Designing a minibinder against a ParB/Sulfiredoxin domain

The target is a ParB/Sulfiredoxin domain-containing protein from Gammaproteobacteria. Its site spans helices, loops and a strand, mixing nonpolar side chains with arginines and lysines. All structures and outcomes here come from computation, and no affinity has been measured.

Target sequence: MSPQDLKPNEEVIPERVEWLQQKVLHEQIWRVPITVDRLSGSIMDGHHRHLVACRLGLAKVPCILLDYDEVEFISTHPSRALTPKCVIEHAQAGQRLPAKSTRHQFVRPLPNCNISLKLLIDNSYQLDYHALRI

Starting binder, 71 residues: GSKLVEVKGVKFRLERDKKGNYHLTVVIGGEEMEYFVDSEEELEEAVRTVAQNADKWSDEELINALTNRYL

Modelled complex:
């Protein structure tokens, strides 16, 4: 997916973004796909990765499309019991929750993709994770 | 200073840098990974993940779980 198709809903930690950007540039590999709500484009996990992709000007970013009924959603907001609906509404409105307001857990670990950064810069490549689309 | 933990053959090292940020190093099956984390509680969460799942997940699955959480 293009980074512009994803809708953030949570603030990022700036020092973590800087660290992650340097790591990605040094390794030249994108290791972890961003998890995204299929219908809304709202980010589940990967807000820091998303901002790095935008800063690097990537044409595409690896994503896993999920529905919230496939995911254990945990509100970690200090004063509110958030729901997936609230999170999606923030994403659709261009609003951001405080950093670390949500956590998502999966029954089994999602696979790393380990894609060369060169493929994400060059829009001529297709990225298809059949196992990750289920 | 650093904090060192070992569970189920997995080694963890939590270090604080000059700016006060935390870095978590994890060694699984000879692979070393470094993550930026924002609190000592992240070490506790990482240790719990390994303790609960190391007997039923492969090293690759453990690596994927930690990488998915911290990257």
């Amino acid at each position: 997916m293009s980074p512009q198709d994803l809708k953030p809903n949570e603030e990022v930690i700036p020092e973590r973004v800087e660290w992650l950007q340097q790591k990605v540039l040094h390794e030249q590999i994108w290791r972890v796909p961003i998890t995204v709500d299929r219908l809304s484009g709202s980010i589940m996990d990967g807000h820091h990765r998303h901002l790095v992709a935008c800063r690097l000007g990537l044409a595409k970013v690896p994503c896993i499309l999920l529905d919230y009924d496939e995911v254990e959603f945990i509100s970690t907001h200090p004063s509110r019991a958030l729901t997936p609906k609230c999170v999606i509404e923030h994403a659709q409105a261009g609003q951001r929750l405080p950093a670390k307001s949500t956590r998502h857990q999966f029954v089994r670990p999602l696979p790393n993709c380990n894609i060369s950064l060169k493929l994400l810069i060059d829009n001529s490549y297709q990225l298809d994770y059949h196992a990750l689309r289920i | 200073g650093s904090k060192l933990v070992e569970v189920k053959g997995v080694k963890f090292r939590l270090e604080r840098d000059k700016k006060g940020n935390y870095h978590l190093t994890v060694v699984i099956g000879g692979e070393e990974m470094e993550y930026f984390v924002d609190s000592e509680e992240e070490l506790e969460e990482a240790v719990r993940t390994v303790a609960q799942n190391a007997d039923k997940w492969s090293d690759e699955e453990l690596i994927n779980a930690l990488t998915n959480r911290y990257l």

Each candidate is built on and compared with the best design so far, called the template. Replacements are always in the binder.

Q: Binder Thr67, in the second helix, rests on target Val32, while terminal Leu71 lies against target Trp19, Leu20, Lys23, Arg31 and Val32. With Thr67 to Asp and Leu71 to Gln, does predicted binding go down?

A: No, it goes up, and this candidate becomes the template. Asp67 adds a salt bridge to target Arg31 and a hydrogen bond to Asn112, while Gln71 keeps side-chain packing only with Val32. The acid's new partners may outweigh the lost packing.

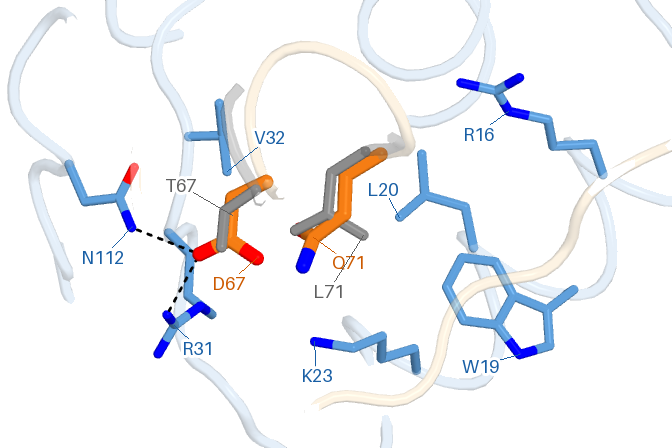
Leu71 to Gln and Thr67 to Asp near target Trp19, Arg31, Val32 and Asn112, with old side chains gray, new ones orange and target residues blue. Dashes in these pictures mark polar contacts in a single prediction; the text goes by what most predictions agree on, which may be fewer bonds.

Q: Phe36, on the binder's fourth strand, covers target Glu15, Arg16 and Trp19. Glu61, in its second helix, pairs with target Arg108 and touches Pro109. Is the candidate with Phe36 to Tyr and Glu61 to Val a stronger predicted binder?

A: No, it is weaker. Tyrosine keeps the same neighbors, but valine retains only Pro109. Losing the salt bridge is a plausible cause.

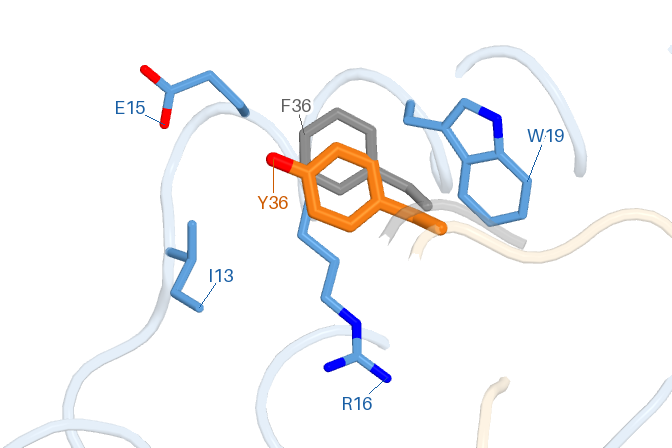
Phe36 to Tyr beside target Glu15, Arg16 and Trp19.

Q: Binder Glu34 grazes target Trp19 and Lys23, Phe36 covers the Trp19 patch, and Tyr70 hydrogen-bonds to target Arg16 through backbone. Which way does predicted binding move with Glu34 to Leu, Phe36 to Tyr and Tyr70 to Gln?

A: Sharply downward. Leu34 stays peripheral, Tyr36 gains a backbone hydrogen bond to Arg16, and Gln70 loses one. Binder Glu42 also parts from target Lys100, but these shifts do not clearly explain so large a fall.

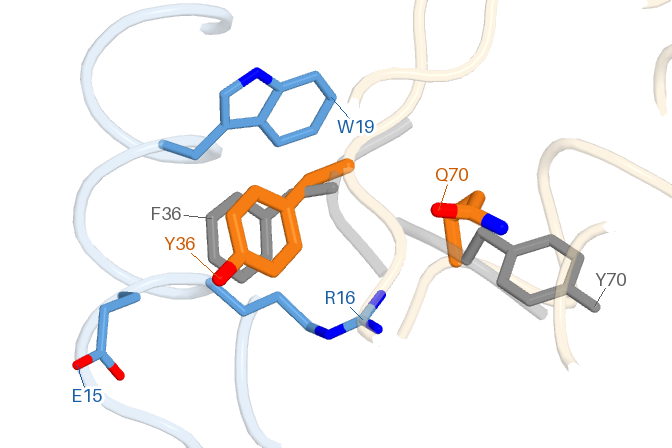
Phe36 to Tyr and Tyr70 to Gln near target Glu15, Arg16 and Trp19.

Q: Glu42, in the binder's first helix, pairs with target Lys100. Tyr70 bonds to target Arg16, and Gln71 meets Val32 and Arg49. Would Glu42 to Asp, Tyr70 to Thr and Gln71 to Asn improve on the template?

A: No, the predicted change is lateral, so the template stays. The shorter Asp42 loses Lys100, Asn71 makes only glancing contact, and Thr70 takes over the backbone bond to Arg49. A new salt bridge from binder Asp38 to Arg16 may help compensate.

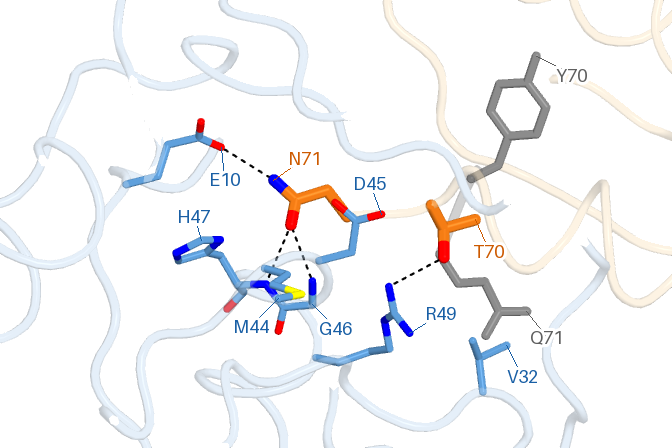
Gln71 to Asn and Tyr70 to Thr near target Val32, Asp45 and Arg49, with the old binder laid onto the new pose.

Q: Binder Glu34 skirts target Trp19 and Lys23, and Arg69, in the second helix, sits near the likewise positive target Arg103. After Glu34 to Asp and Arg69 to Phe, does predicted binding fall?

A: No, it rises, and both replacements enter the template. Neither new side chain makes much contact, but binder Asn64 now packs against target Asn112, and Gln71 against Trp19. Relief of charge repulsion may contribute in this setting, though its share is unknown.

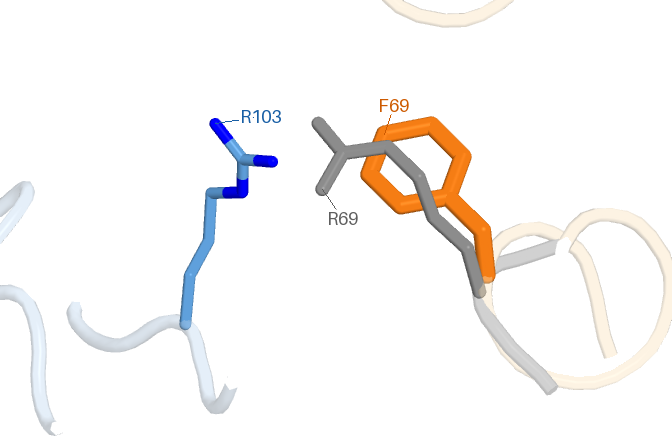
Arg69 to Phe beside target Arg103.

Q: Binder Asn21 brushes target Glu15, the loop residue Trp57 rests on target Pro109, and Gln71 touches Trp19, Leu20 and Val32. Do Asn21 to Arg, Trp57 to Gln and Gln71 to Tyr give a stronger predicted binder?

A: No, a much weaker one. Arg21 finds no lasting partner, and Tyr71 gains target Lys23, Arg31 and a hydrogen bond to Glu27 but leaves Trp19. Gln57 still touches Pro109, yet probably cannot match the broad face that tryptophan offers a proline ring.

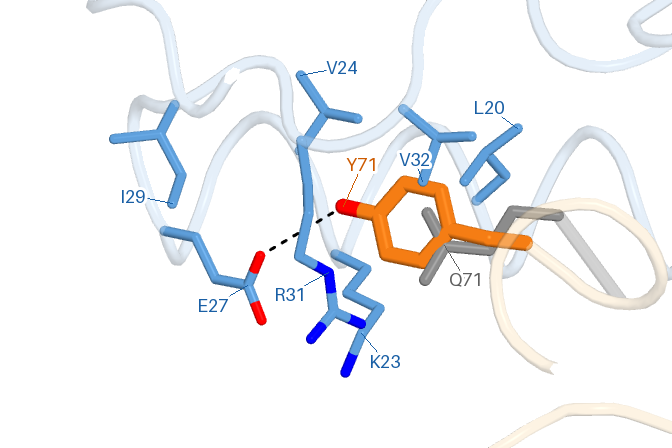
Gln71 to Tyr among target Leu20, Lys23, Glu27, Arg31 and Val32.

Q: Binder Phe36 spans target Glu15, Arg16 and Trp19, and Asp67 hydrogen-bonds to target Asn112. In which direction do Phe36 to Met and Asp67 to Leu send predicted binding?

A: Steeply downward. Met36 no longer packs against Arg16, and the nonpolar Leu67 cannot supply the hydrogen bond. Either loss could matter.

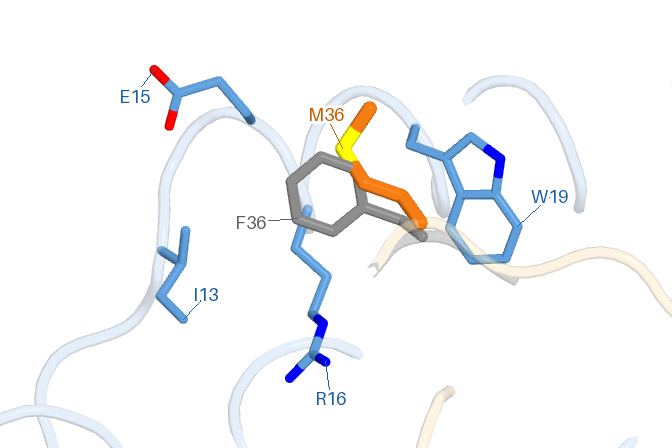
Phe36 to Met beside target Glu15, Arg16 and Trp19.

Q: Binder Trp57 and Glu61 both touch target Pro109, and Glu61 also pairs with Arg108. Would adopting Trp57 to Leu and Glu61 to Gln be an improvement?

A: No, a large setback is predicted. Both still reach Pro109, but the salt bridge disappears and binder Ala65 slips off the proline. Glutamine has glutamate's shape without its charge, which suggests that charge matters here, although the smaller residue at 57 may share the blame.

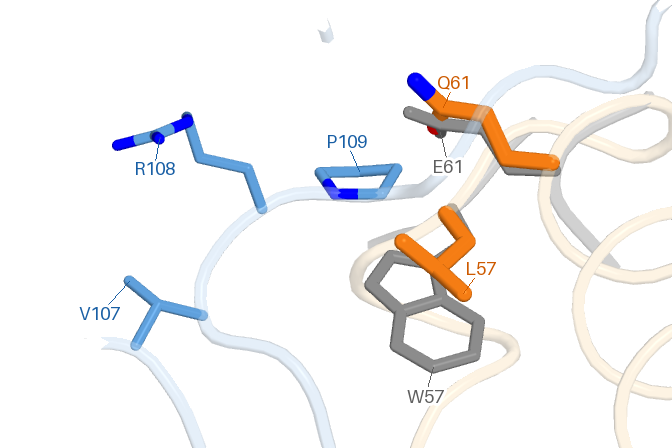
Trp57 to Leu and Glu61 to Gln near target Arg108 and Pro109.

Q: Binder Asp34 lies at the fringe of target Trp19 and Lys23, binder Glu45 grazes target Arg103, and Glu61 pairs with Arg108. Does predicted binding drop with Asp34 to Ala, Glu45 to Gln and Glu61 to Ala?

A: Yes, greatly. Positions 34 and 45 remain marginal, while Ala61 keeps Pro109 but loses Arg108. Removing these acids probably makes the binder a poorer match for a positively charged site.

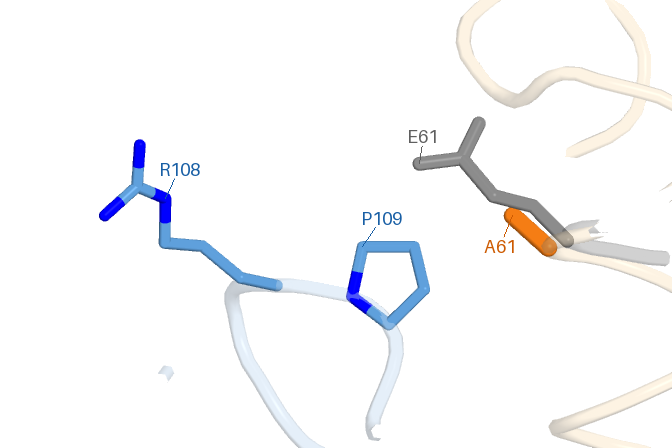
Glu61 to Ala beside target Arg108 and Pro109.

Q: Binder Glu61 meets target Arg108 and Pro109, and Ala65, a helical turn away, also touches Pro109. Is stronger binding expected from Glu61 to Ile and Ala65 to Tyr?

A: No, weaker. Both new side chains lie against the proline, but the extra bulk apparently cannot make up for the missing salt bridge.

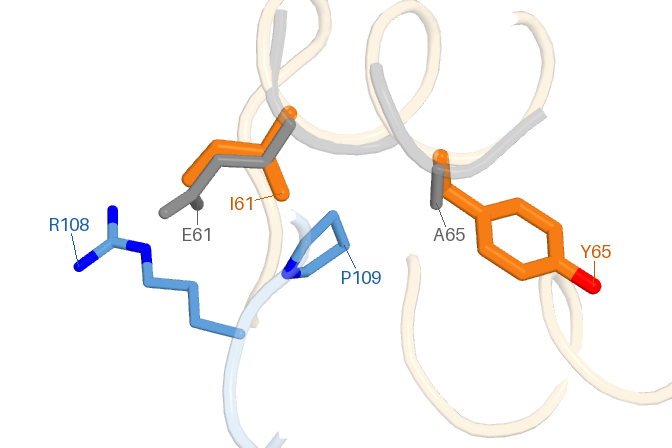
Glu61 to Ile and Ala65 to Tyr near target Arg108 and Pro109.

Q: Binder Asp34 makes slight contact with target Trp19 and Lys23, while Glu61 engages Arg108 and Pro109. Which way does modelled binding shift with Asp34 to Ser and Glu61 to Leu?

A: Far downward. Ser34 stays at the edge, Leu61 keeps only Pro109, and binder Asn68 loses a hydrogen bond to target Arg49. Leaving Arg108 unpaired is again the likely problem.

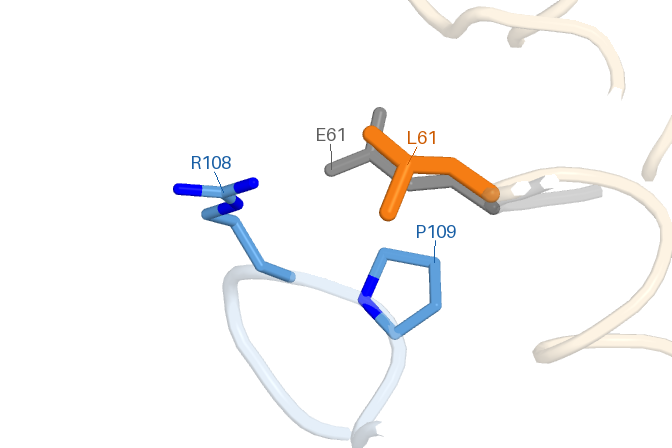
Glu61 to Leu beside target Arg108 and Pro109.

Q: Gln52, in the binder's first helix, has no regular target partner. Phe69 brushes target Arg16 and Arg103, and Gln71 touches Trp19, Leu20 and Val32. Would Gln52 to Glu, Phe69 to Arg and Gln71 to Leu improve the template?

A: Yes, an improvement is predicted, and all three are carried forward. Leu71 regains Lys23 and Arg31, positions 69 and 71 make backbone hydrogen bonds to Arg16, and binder Glu45 pairs with Arg103. Glu52 stays out of contact. Leucine's fuller packing may be the benefit, and since Arg69 again sits near Arg103, that repulsion seems tolerable.

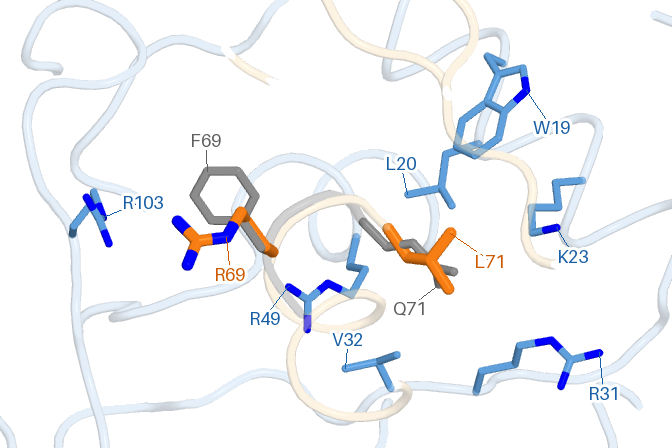
Gln71 to Leu and Phe69 to Arg near target Trp19, Leu20, Val32 and Arg103.

Q: Binder His23, on the third strand, grazes target Trp19, and Tyr70 grazes Arg16 and Trp19. Leu71 nestles among target Trp19, Leu20, Lys23, Arg31 and Val32. After His23 to Phe, Tyr70 to His and Leu71 to Gln, does predicted binding decline?

A: Yes, it declines. Phe23 packs against Trp19 and His70 forms a backbone bond to Arg16, but Gln71 keeps only Leu20. The gains seem insufficient to offset the loosened chain end.

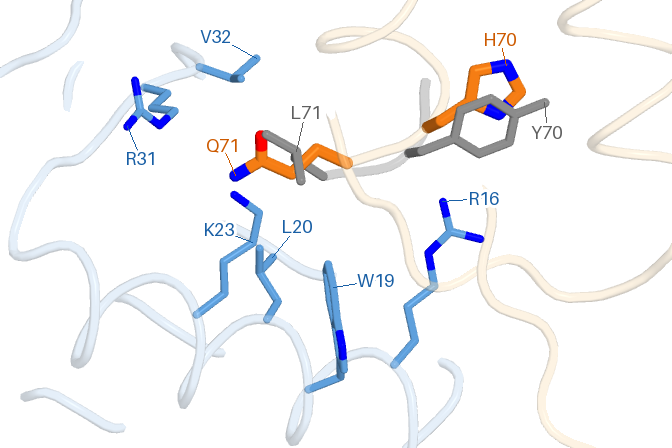
Leu71 to Gln and Tyr70 to His near target Arg16, Trp19, Leu20 and Val32.

Q: Binder Trp57 rests on target Pro109, and Asn64, in the second helix, hydrogen-bonds to target Asn112. Do Trp57 to Phe and Asn64 to Glu strengthen predicted binding?

A: No, they weaken it considerably. Phe57 touches Arg108 and Pro109, while Glu64 spreads over Pro109, Pro111 and Asn112, bonding to the last one's backbone. These contacts do not explain the fall, but binder Asn68 loses target Val32 and Asp45, hinting at a disturbed fit.

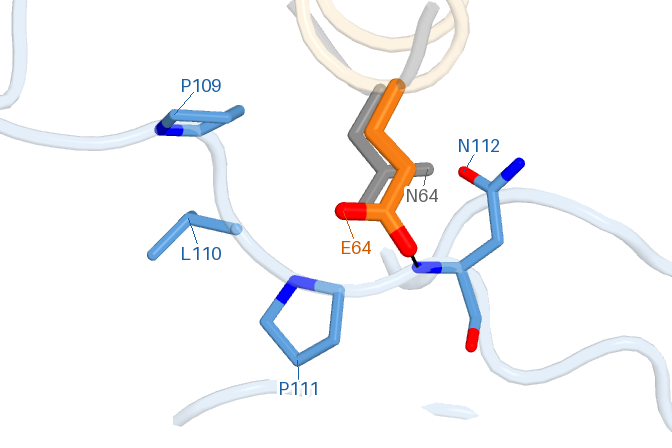
Asn64 to Glu beside target Pro109, Pro111 and Asn112.

Q: Tyr35, on the binder's fourth strand, just reaches target Trp19, and Leu71 fills the patch between Trp19 and Val32. What direction is predicted for Tyr35 to Phe with Leu71 to Gln?

A: Strongly downward. Phe35 remains peripheral, while Gln71 gives up Lys23, Arg31 and the backbone bond to Arg16. Leucine probably suits this patch better, so glutamine's earlier success may have owed more to the accompanying Asp67.

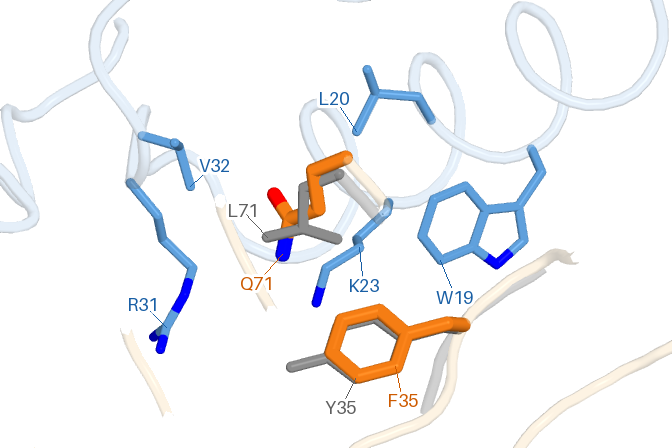
Leu71 to Gln and Tyr35 to Phe near target Trp19, Leu20, Lys23, Arg31 and Val32.

Q: Binder Glu42 pairs with target Lys100, and Trp57 covers target Pro109. Would switching to Glu42 to Asp and Trp57 to Met be a gain?

A: No, the prediction is a setback. Asp42 loses its partner, and although Met57 touches Pro109, binder Glu61 lets go of both Arg108 and Pro109. Shortening Glu42 was tolerated in an earlier candidate, so suspicion falls more on the missing tryptophan.

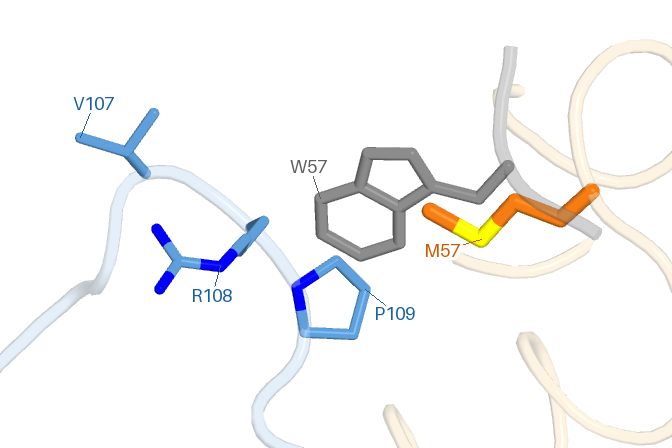
Trp57 to Met beside target Arg108 and Pro109.

Q: Binder Phe36 covers target Glu15, Arg16 and Trp19, while binder Glu45 and Glu61 pair with target Arg103 and Arg108, respectively. With Phe36 to Ile, Glu45 to Asp and Glu61 to Lys, does predicted binding go down?

A: Yes, by a wide margin. Asp45 in the binder keeps its salt bridge, but Ile36 loses Glu15, and Lys61 puts a positive charge where Arg108 had an acidic partner. That reversal probably contributes.

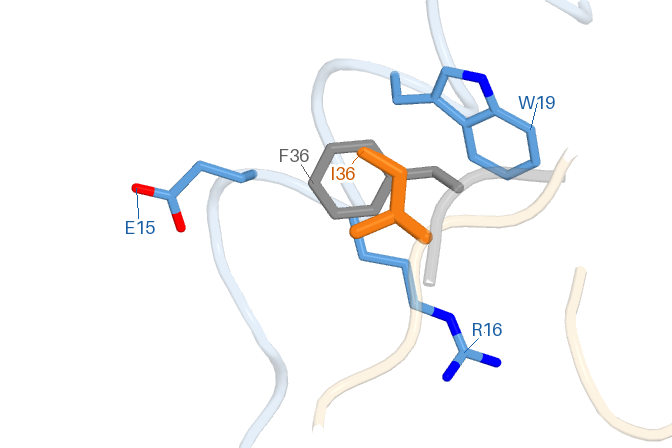
Phe36 to Ile beside target Glu15, Arg16 and Trp19.

The best design overall is the template established by Gln52 to Glu, Phe69 to Arg and Gln71 to Leu. Its net replacements are Glu34 to Asp, Gln52 to Glu and Thr67 to Asp. It is predicted to bind far better than the start, with a confidently modelled interface.

Final sequence: GSKLVEVKGVKFRLERDKKGNYHLTVVIGGEEMDYFVDSEEELEEAVRTVAENADKWSDEELINALDNRYL

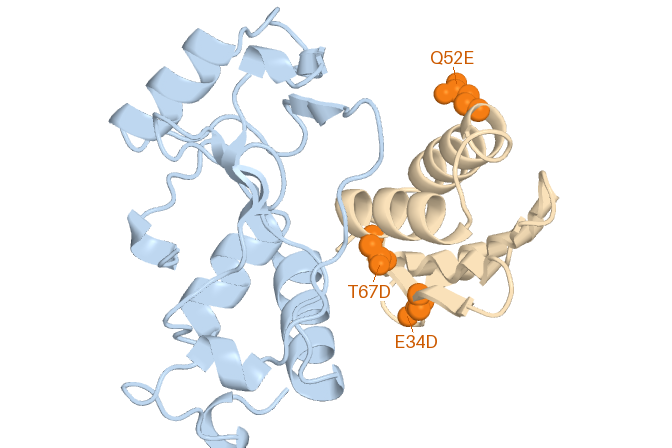
The whole final complex, with the target pale blue, the binder pale orange and side chains that differ from the start as orange spheres.

The predictions favor nonpolar anchors supported by acids, with the caution that no replacement was tested alone. The favored anchors are binder Phe36 over target Glu15, Arg16 and Trp19, the broad ring of Trp57 on target Pro109, and Leu71 between target Trp19, Leu20 and Val32. Among the acids, binder Glu61 facing target Arg108 has the most consistent support. Binder Asp38 and Glu42 meet target Lys100, and binder Glu45 meets target Arg103. Small polar side chains complete the fit, with binder Asn64 and Asp67 bonding to target Asn112, and Asn68 to target Asp45 and Arg49.

The predictions argue against neutralizing or reversing the charge at binder position 61, shrinking Trp57 or replacing Phe36, since every candidate doing so fares worse. They also discourage trading Leu71 for glutamine in the final design. Position 69 is more forgiving, accepting arginine or phenylalanine in different settings.